Fitting a nanobody to a bacterial phosphatase

A methionine on a helix, with leucines, prolines and aspartates around it, marks the site studied here on phosphohistidine phosphatase from Arsenicicoccus. Nobody has made or assayed these nanobodies, and every structure and effect on binding is a computed prediction.

Target: MTNPQRTLVLMRHAEAGHGAGGDHDRPLTSQGRSDARAAGRWLAEEVGELDLVLVSSARRTRETWREAADAGAAARDVQASDEVYDAGLDELLAAVSHLPDKARAVLVLGHAPGIPMLAHVLASADGPADVREALDHGFPTATICRFGVERDWLDVGAATIDLLQVTIPRG

Starting nanobody: QVQLVESGGGLVQAGGSLRLSCAASGFTLPILVAYWYRQAPGKEREWVAAIPKKSGFKEYADSVKGRFTISRDNAKNTVYLQMNSLKPEDTAVYYCYVWSGRSYWGQGTQVTVSA

This is the structural model for those sequences.
């Protein structure tokens, strides 16, 4: 199996409930925690150690990463970002294009609609058709997309990287 | 000259329906994703619905799921929001937002839902 030069992983946070605070403070549900742990096992097995996790500063995204990490997902660096919390496509594309050259495996963990729409925009027509079709069926909480990236981060844009896997972990 | 012009807003009674349109003109690149956002008085702008160009996939905020439908007509370069079962909480200025190589915002159309 050929490993890509770089790997981009996009993930929507796991199922969240209603908190006492505002939207930013919504916690995961118990089902969301189980799904995040399943996501962590999947990341450990299918991706391995991440060089960088860029996670939205919202409670539900931070808790998703914490549960995934507790279940085996590993990263050299984890950065919480207010900008990923309400990011539109321009902001998310800029975040990807400005990733450090040394980072080879990166996870961006965020929200709908940004993460699902970013996945649709980035996916090339050359990736496996069944994987691209899976993306059309929905992007529920905890969905993970793995892209193979055969270019520098600066050159990533619309339809430039290959969608290789889509999974919806459930615990 | 790129323009996004929303129309179809107005005053409607609770339980009623409206259809918003966002007519796009002057774009040289395809609109790869279109969205509707809304902003109620004194509140932050919030996302309502999104639709990519190549997919039947549509995504909705929980507060409108089952009541609102986003669609697009690529031949007319127009994005729509069908709003059914309207509630007073839906009162807001509704904005078209598209991504076509970069993001563009419309100027908004007012929707007012009376009890």
């Amino acid at each position: 199996m050929t490993n890509p030069q770089r790997t981009l992983v996009l993930m929507r946070h796991a199922e969240a409930g209603h908190g006492a605070g505002g939207d930013h403070d919504r916690p995961l549900t118990s089902q969301g925690r189980s799904d995040a742990r399943a996501a962590g096992r999947w990341l450990a097995e299918e991706v391995g150690e991440l060089d960088l996790v860029l996670v939205s500063s919202a409670r539900r995204t931070r808790e998703t990463w914490r549960e995934a990490a507790d279940a085996g997902a590993a990263a050299r660096d984890v950065q919480a970002s207010d900008e990923v919390y309400d990011a539109g496509l321009d902001e998310l594309l800029a975040a990807v294009s400005h990733l450090p050259d040394k980072a080879r495996a990166v996870l961006v963990l965020g929200h709908a609609p940004g993460i699902p729409m970013l996945a649709h925009v980035l996916a090339s027509a050359d990736g496996p058709a069944d994987v691209r079709e899976a993306l059309d069926h929905g992007f529920p909480t905890a969905t993970i997309c793995r892209f193979g990236v055969e270019r520098d981060w600066l050159d990533v844009g619309a339809a430039t990287i290959d969608l290789l896997q889509v999974t919806i972990p459930r615990g | 000259q790129v323009q996004l012009v929303e129309s179809g807003g107005g005053l409607v009674q609770a339980g009623g329906s409206l259809r918003l349109s966002c007519a796009a003109s002057g774009f040289t690149l395809p609109i790869l994703v279109a969205y509707w956002y809304r902003q109620a008085p004194g509140k932050e702008r919030e996302w309502v619905a999104a639709i990519p160009k190549k997919s039947g996939f549509k995504e909705y905020a929980d507060s409108v799921k089952g009541r609102f439908t986003i669609s697009r007509d690529n031949a007319k370069n127009t994005v729509y929001l069908q709003m059914n079962s309207l509630k007073p909480e839906d009162t807001a200025v509704y904005y078209c937002y598209v991504w076509s190589g970069r993001s563009y915002w419309g100027q908004g159309t007012q929707v007012t839902v009376s009890a």

Numbering runs sequentially along each chain, without an antibody scheme. Substitutions are always in the nanobody, and each design is built on and compared with the best design so far.

What does p.Tyr35Phe/p.Ser103Phe do? Tyr35 rests on the target's Pro113 and Met117, while Ser103 hydrogen-bonds to its Asp90.

Result: The design scores far below the start, with no reliable binding arrangement. Both substitutions remove a hydroxyl, and a bulky ring may suit the aspartate poorly.

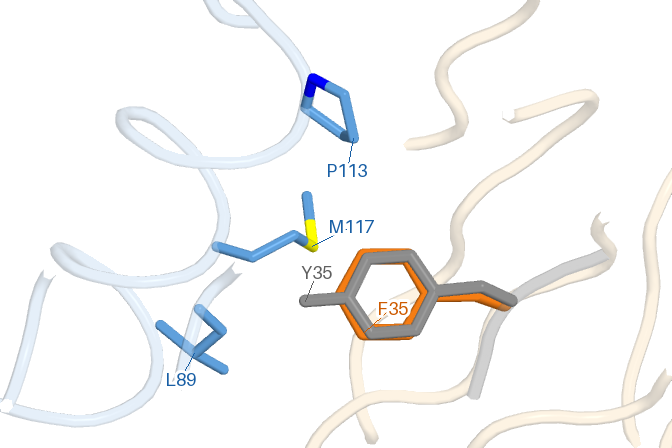
p.Tyr35Phe near target Leu89, Pro113 and Met117, with the old side chain gray, the new one orange and target residues blue. Dashes in these pictures mark polar contacts in a single prediction; the text follows the consensus of the predictions, so the two can differ.

How does p.Val33Tyr/p.Glu59Phe fare? Val33 touches the target's Leu89 and Met117; Glu59 pairs with its Arg12 and touches Ala112.

Result: It is predicted to be very harmful, leaving the complex uncertain. Tyrosine may crowd the valine's space, and phenylalanine cannot form a salt bridge.

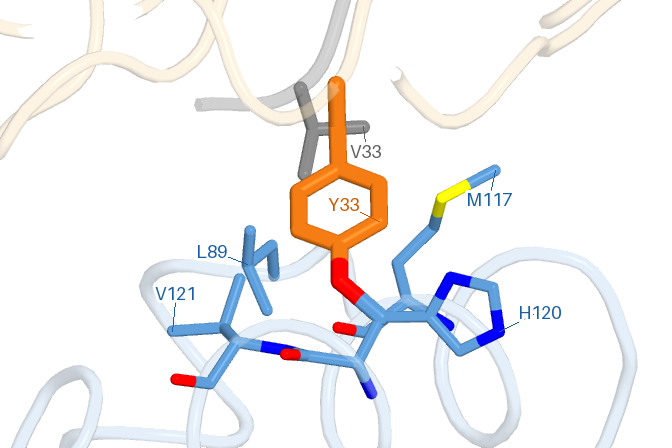
p.Val33Tyr near target Leu89, Met117, His120 and Val121.

What about p.Ser55Asp/p.Ser103Val? These serines hydrogen-bond to the target's Asp136 and Asp90, respectively.

Result: The pair scores far below the start. Asp55 has no lasting contact, plausibly because like charges repel. Val103 lies against Asp90 and keeps the backbone hydrogen bond but loses the side-chain one.

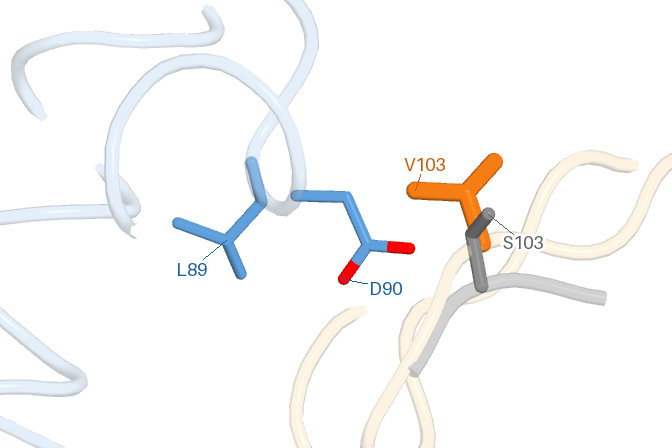
p.Ser103Val near target Leu89 and Asp90.

What follows from p.Ser55Asn/p.Phe57Met? Beside Ser55's bond to the target's Asp136, Phe57 spans its Pro116, Met117, His120, Asp136, Gly138 and Phe139.

Result: This is predicted to be harmful. Asn55 only grazes Asp136, while Met57 touches Gly138 and bonds to Asp136 backbone to backbone. A flexible chain probably covers this patch less well than a ring.

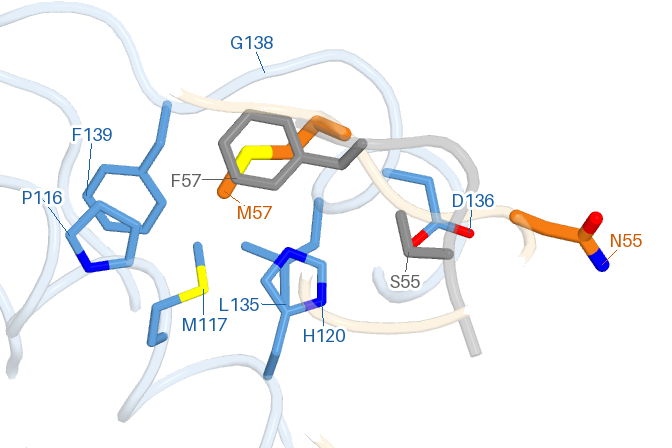
p.Ser55Asn/p.Phe57Met near target Pro116, Met117, His120, Asp136 and Gly138.

How does p.Ser55Gly/p.Arg102Asn compare? Ser55 bonds to the target's Asp136, and Arg102 brushes its Asp90.

Result: It scores far below the start and cannot be placed with confidence. Losing a hydroxyl and a positive charge near aspartates may both contribute.

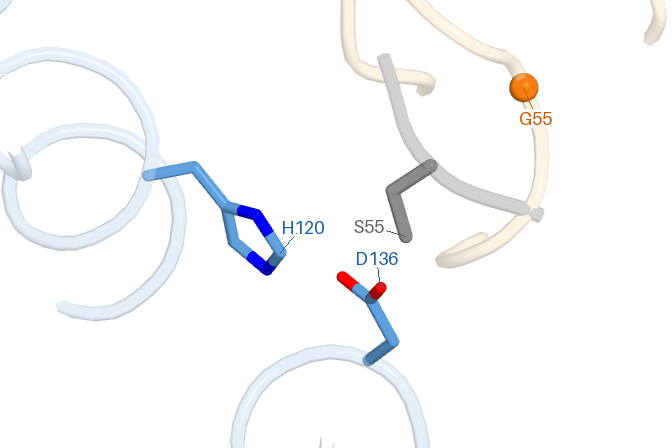
p.Ser55Gly, overlaid on the earlier pose, near target His120 and Asp136.

What happens with p.Leu32Phe/p.Val33Pro? In CDR1, Leu32 touches the target's Val121, and Val33 its Leu89 and Met117.

Result: The design scores below the start, and the nanobody shifts. Phe32 finds no steady partner and Pro33 meets the target's His120. CDR2 gains contacts with target Asp136 and His137, but its Ala50 and Pro52 leave Met117. Proline may reshape the loop.

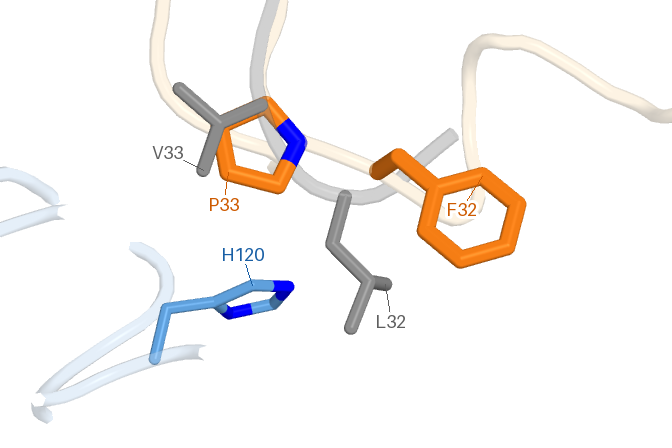
p.Leu32Phe/p.Val33Pro near target His120, with the old binder overlaid on the new pose.

What is the effect of p.Ala50Thr/p.Tyr97Asp? Ala50 sits against the target's Met117, and Tyr97 skims its Gly88 and Leu89.

Result: The pair is predicted to be very harmful, with no dependable pose. Threonine may crowd the methionine, and aspartate would bring charge to a nonpolar surface.

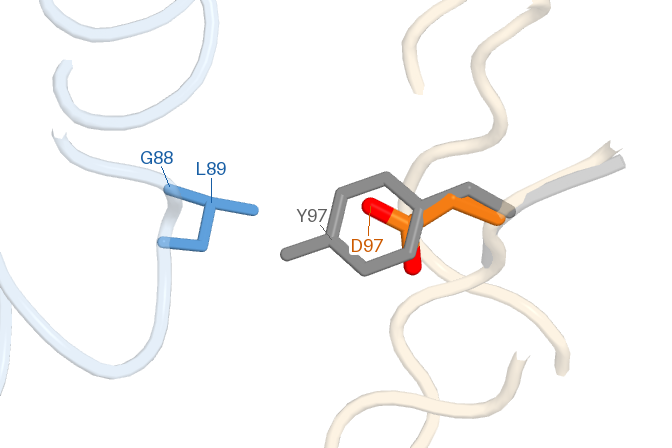
p.Tyr97Asp, overlaid on the earlier pose, near target Gly88 and Leu89.

Where does p.Ser55Thr/p.Ser103Lys land? Again the serines bonded to the target's Asp136 and Asp90 are replaced.

Result: It scores below the start. Thr55 makes no steady contact despite its hydroxyl, and Lys103 trades the Asp90 bonds for a salt bridge with target Glu91. That bridge apparently does not repay the losses.

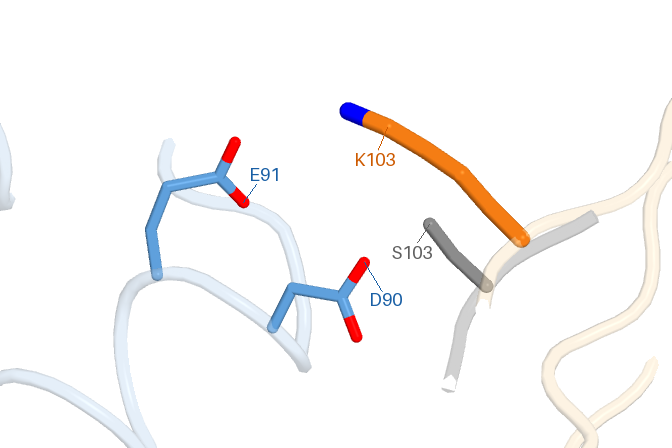
p.Ser103Lys near target Asp90 and Glu91.

What does p.Leu32Tyr/p.Gly56Ser bring? Leu32 contacts the target's Val121, while Gly56 has no regular partner.

Result: This is predicted to be helpful and becomes the best design so far. Tyr32 reaches target Ala158, Ser56 grazes Asp136, and the nanobody's Lys54 gains a salt bridge to Asp136, although Glu59 leaves target Ala112. Either the ring's reach or the altered CDR2 could account for the gain.

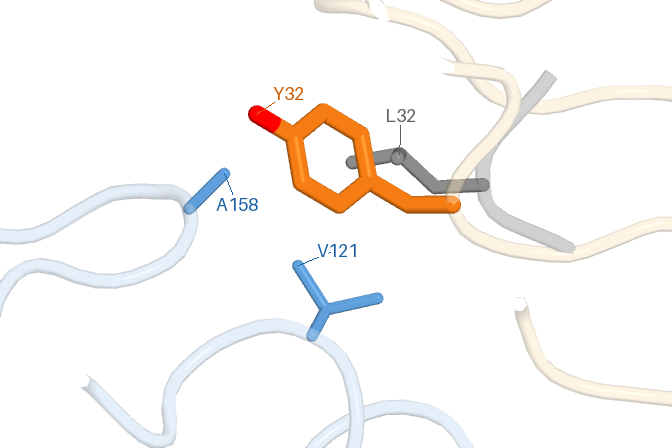
p.Leu32Tyr near target Val121 and Ala158.

How does p.Lys53Ser/p.Lys54Arg turn out? Lys53 has no steady contact, while Lys54 lies against the target's Asp136 in a salt bridge.

Result: It scores above the best design so far, and both substitutions are kept. Ser53 also has no partner, and Arg54 retains the bridge. The contacts do not explain the improvement.

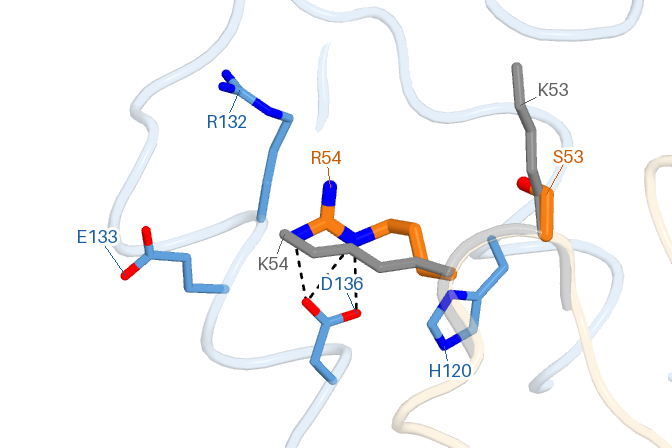
p.Lys53Ser/p.Lys54Arg near target His120, Arg132, Glu133 and Asp136.

What comes of p.Tyr32Pro/p.Tyr35Lys? These tyrosines touch the target's Ala158 and Met117, respectively.

Result: The pair is predicted to be very harmful, and no credible complex emerges. Proline constrains the loop, and lysine probably puts a charge against hydrophobic surface.

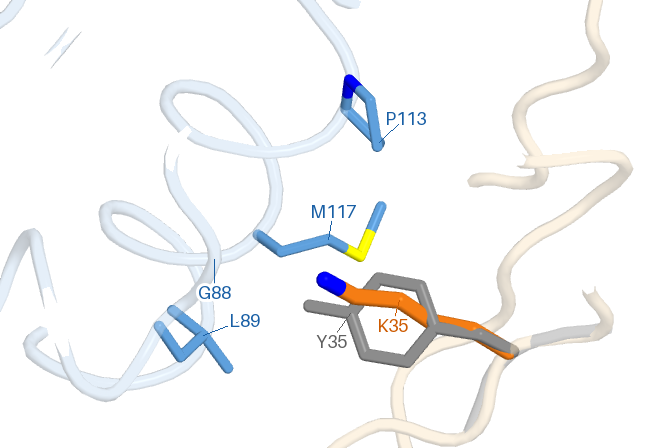
p.Tyr35Lys, overlaid on the earlier pose, near target Leu89, Pro113 and Met117.

And p.Tyr32Leu/p.Tyr35Phe? The same tyrosines, on the target's Ala158 and Met117, become purely nonpolar residues.

Result: The design scores below the best design so far. Leu32 returns to target Val121, Phe35 touches Leu89, Pro113 and Met117, and Glu59 regains its bridge to target Arg12. Losing the Ala158 contact may matter. Since Phe35 is accommodated here, Phe103 may have been the greater problem in the first design.

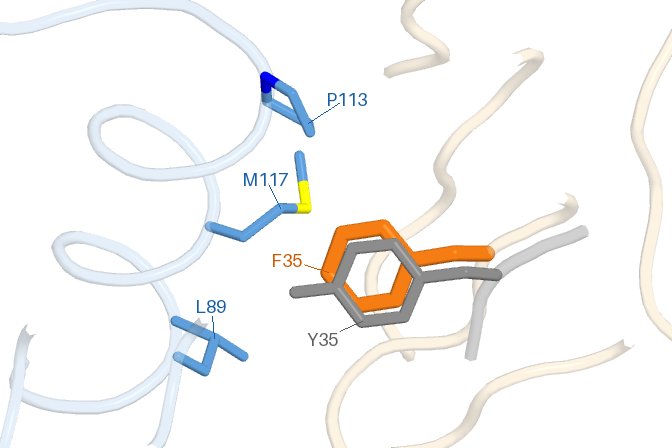
p.Tyr35Phe near target Leu89, Pro113 and Met117.

What does p.Val33Tyr/p.Phe57Thr yield? Val33 touches the target's Leu89 and Met117, and Phe57 covers the patch from its Pro116 to Phe139.

Result: Scoring far below the best design so far, it has no trustworthy pose. Threonine is probably too small for the patch, and both designs containing Tyr33 lose their placement.

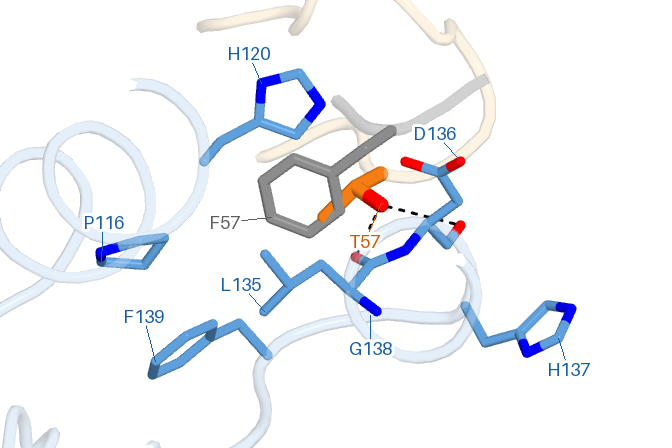
p.Phe57Thr near target Pro116, His120, Asp136, Gly138 and Phe139.

How about p.Ala34Thr/p.Phe57Tyr? Ala34 has no steady target contact, while Phe57 covers that same patch.

Result: The pair is predicted to be helpful and is carried forward. Thr34 stays off the target, and Tyr57 keeps all the ring's contacts. Glu59 recovers target Arg12 and Ala112, and the nanobody's Trp99 reaches target Ala158. Either substitution might subtly improve the seating.

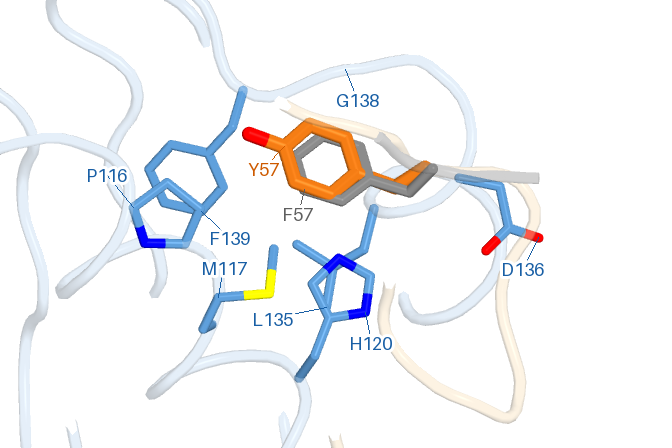
p.Phe57Tyr near target Pro116, Met117, His120, Asp136, Gly138 and Phe139.

What results from p.Ile51Tyr/p.Ser103Ala? Ile51 just reaches the target's Met117, and Ser103 hydrogen-bonds to its Asp90.

Result: This scores far below the best design so far. Neither new residue holds a contact, and Tyr57 slips off target Asp136. The missing hydroxyl is a plausible cause, though Tyr51 could also distort CDR2.

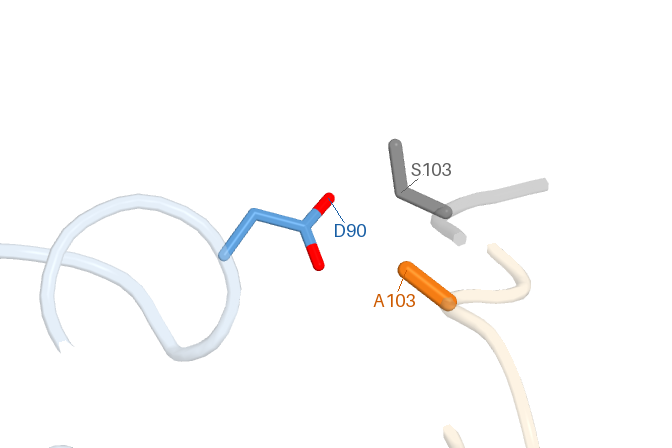
p.Ser103Ala near target Asp90.

Where does p.Tyr32Leu/p.Tyr57Phe stand? Tyr32 touches the target's Ala158, and Tyr57 the patch that includes its Asp136.

Result: It is predicted to be harmful. Leu32 goes back to target Val121, and Phe57 keeps the patch except for Asp136. Both reversions to Leu32 score lower, which points toward tyrosine there, though neither isolates it.

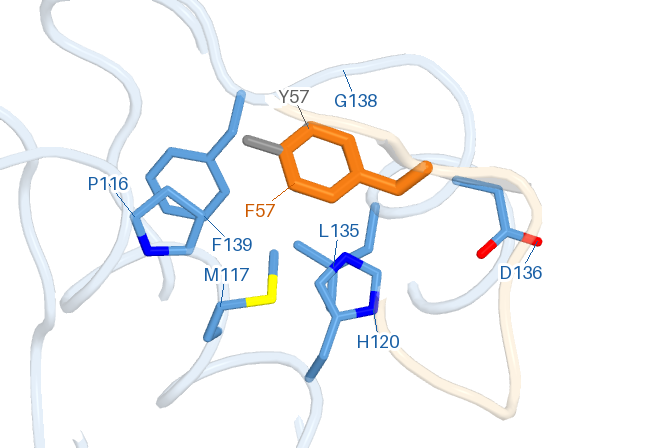
p.Tyr57Phe near target Pro116, Met117, His120, Asp136, Gly138 and Phe139.

The best design overall carries p.Leu32Tyr/p.Ala34Thr/p.Lys53Ser/p.Lys54Arg/p.Gly56Ser/p.Phe57Tyr. It scores far above the start, with a confidently predicted interface.

Final nanobody: QVQLVESGGGLVQAGGSLRLSCAASGFTLPIYVTYWYRQAPGKEREWVAAIPSRSSYKEYADSVKGRFTISRDNAKNTVYLQMNSLKPEDTAVYYCYVWSGRSYWGQGTQVTVSA

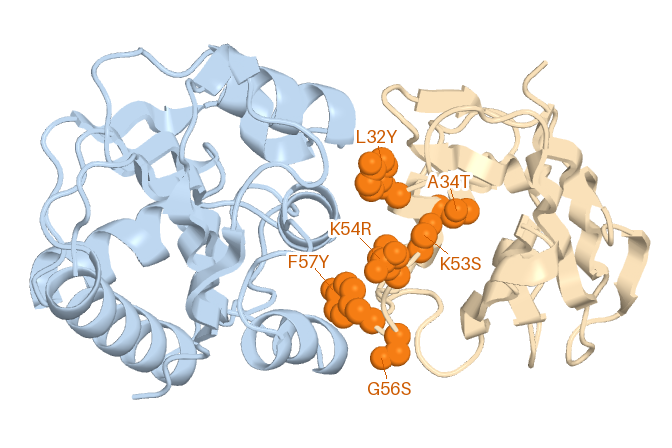
The final complex, with the target pale blue, the nanobody pale orange and side chains that differ from the start as orange spheres.

The predictions favor a hydrophobic center with polar anchors at its edges. The target's Met117 is enclosed by the nanobody's compact Val33, Ala50 and Pro52 and its aromatic Tyr35 and Tyr57, the last spreading across to target His120 and Phe139. Nanobody Trp99 covers target Leu89, Leu93, Val121 and Ala158, with Tyr32 also on Ala158.

At the edges, the models favor small hydrogen-bond donors: nanobody Ser55 for the target's Asp136, Ser56 for that residue's backbone, and Ser103 alongside Trp99 for Asp90. Acidic Glu59 pairs with the target's Arg12. Because substitutions came in pairs, individual blame is uncertain, but the predictions argue against replacing Ser55 or Ser103, losing the ring at nanobody position 57, enlarging 33 or 50, putting proline at 32 or 33, or adding charge to the hydrophobic center.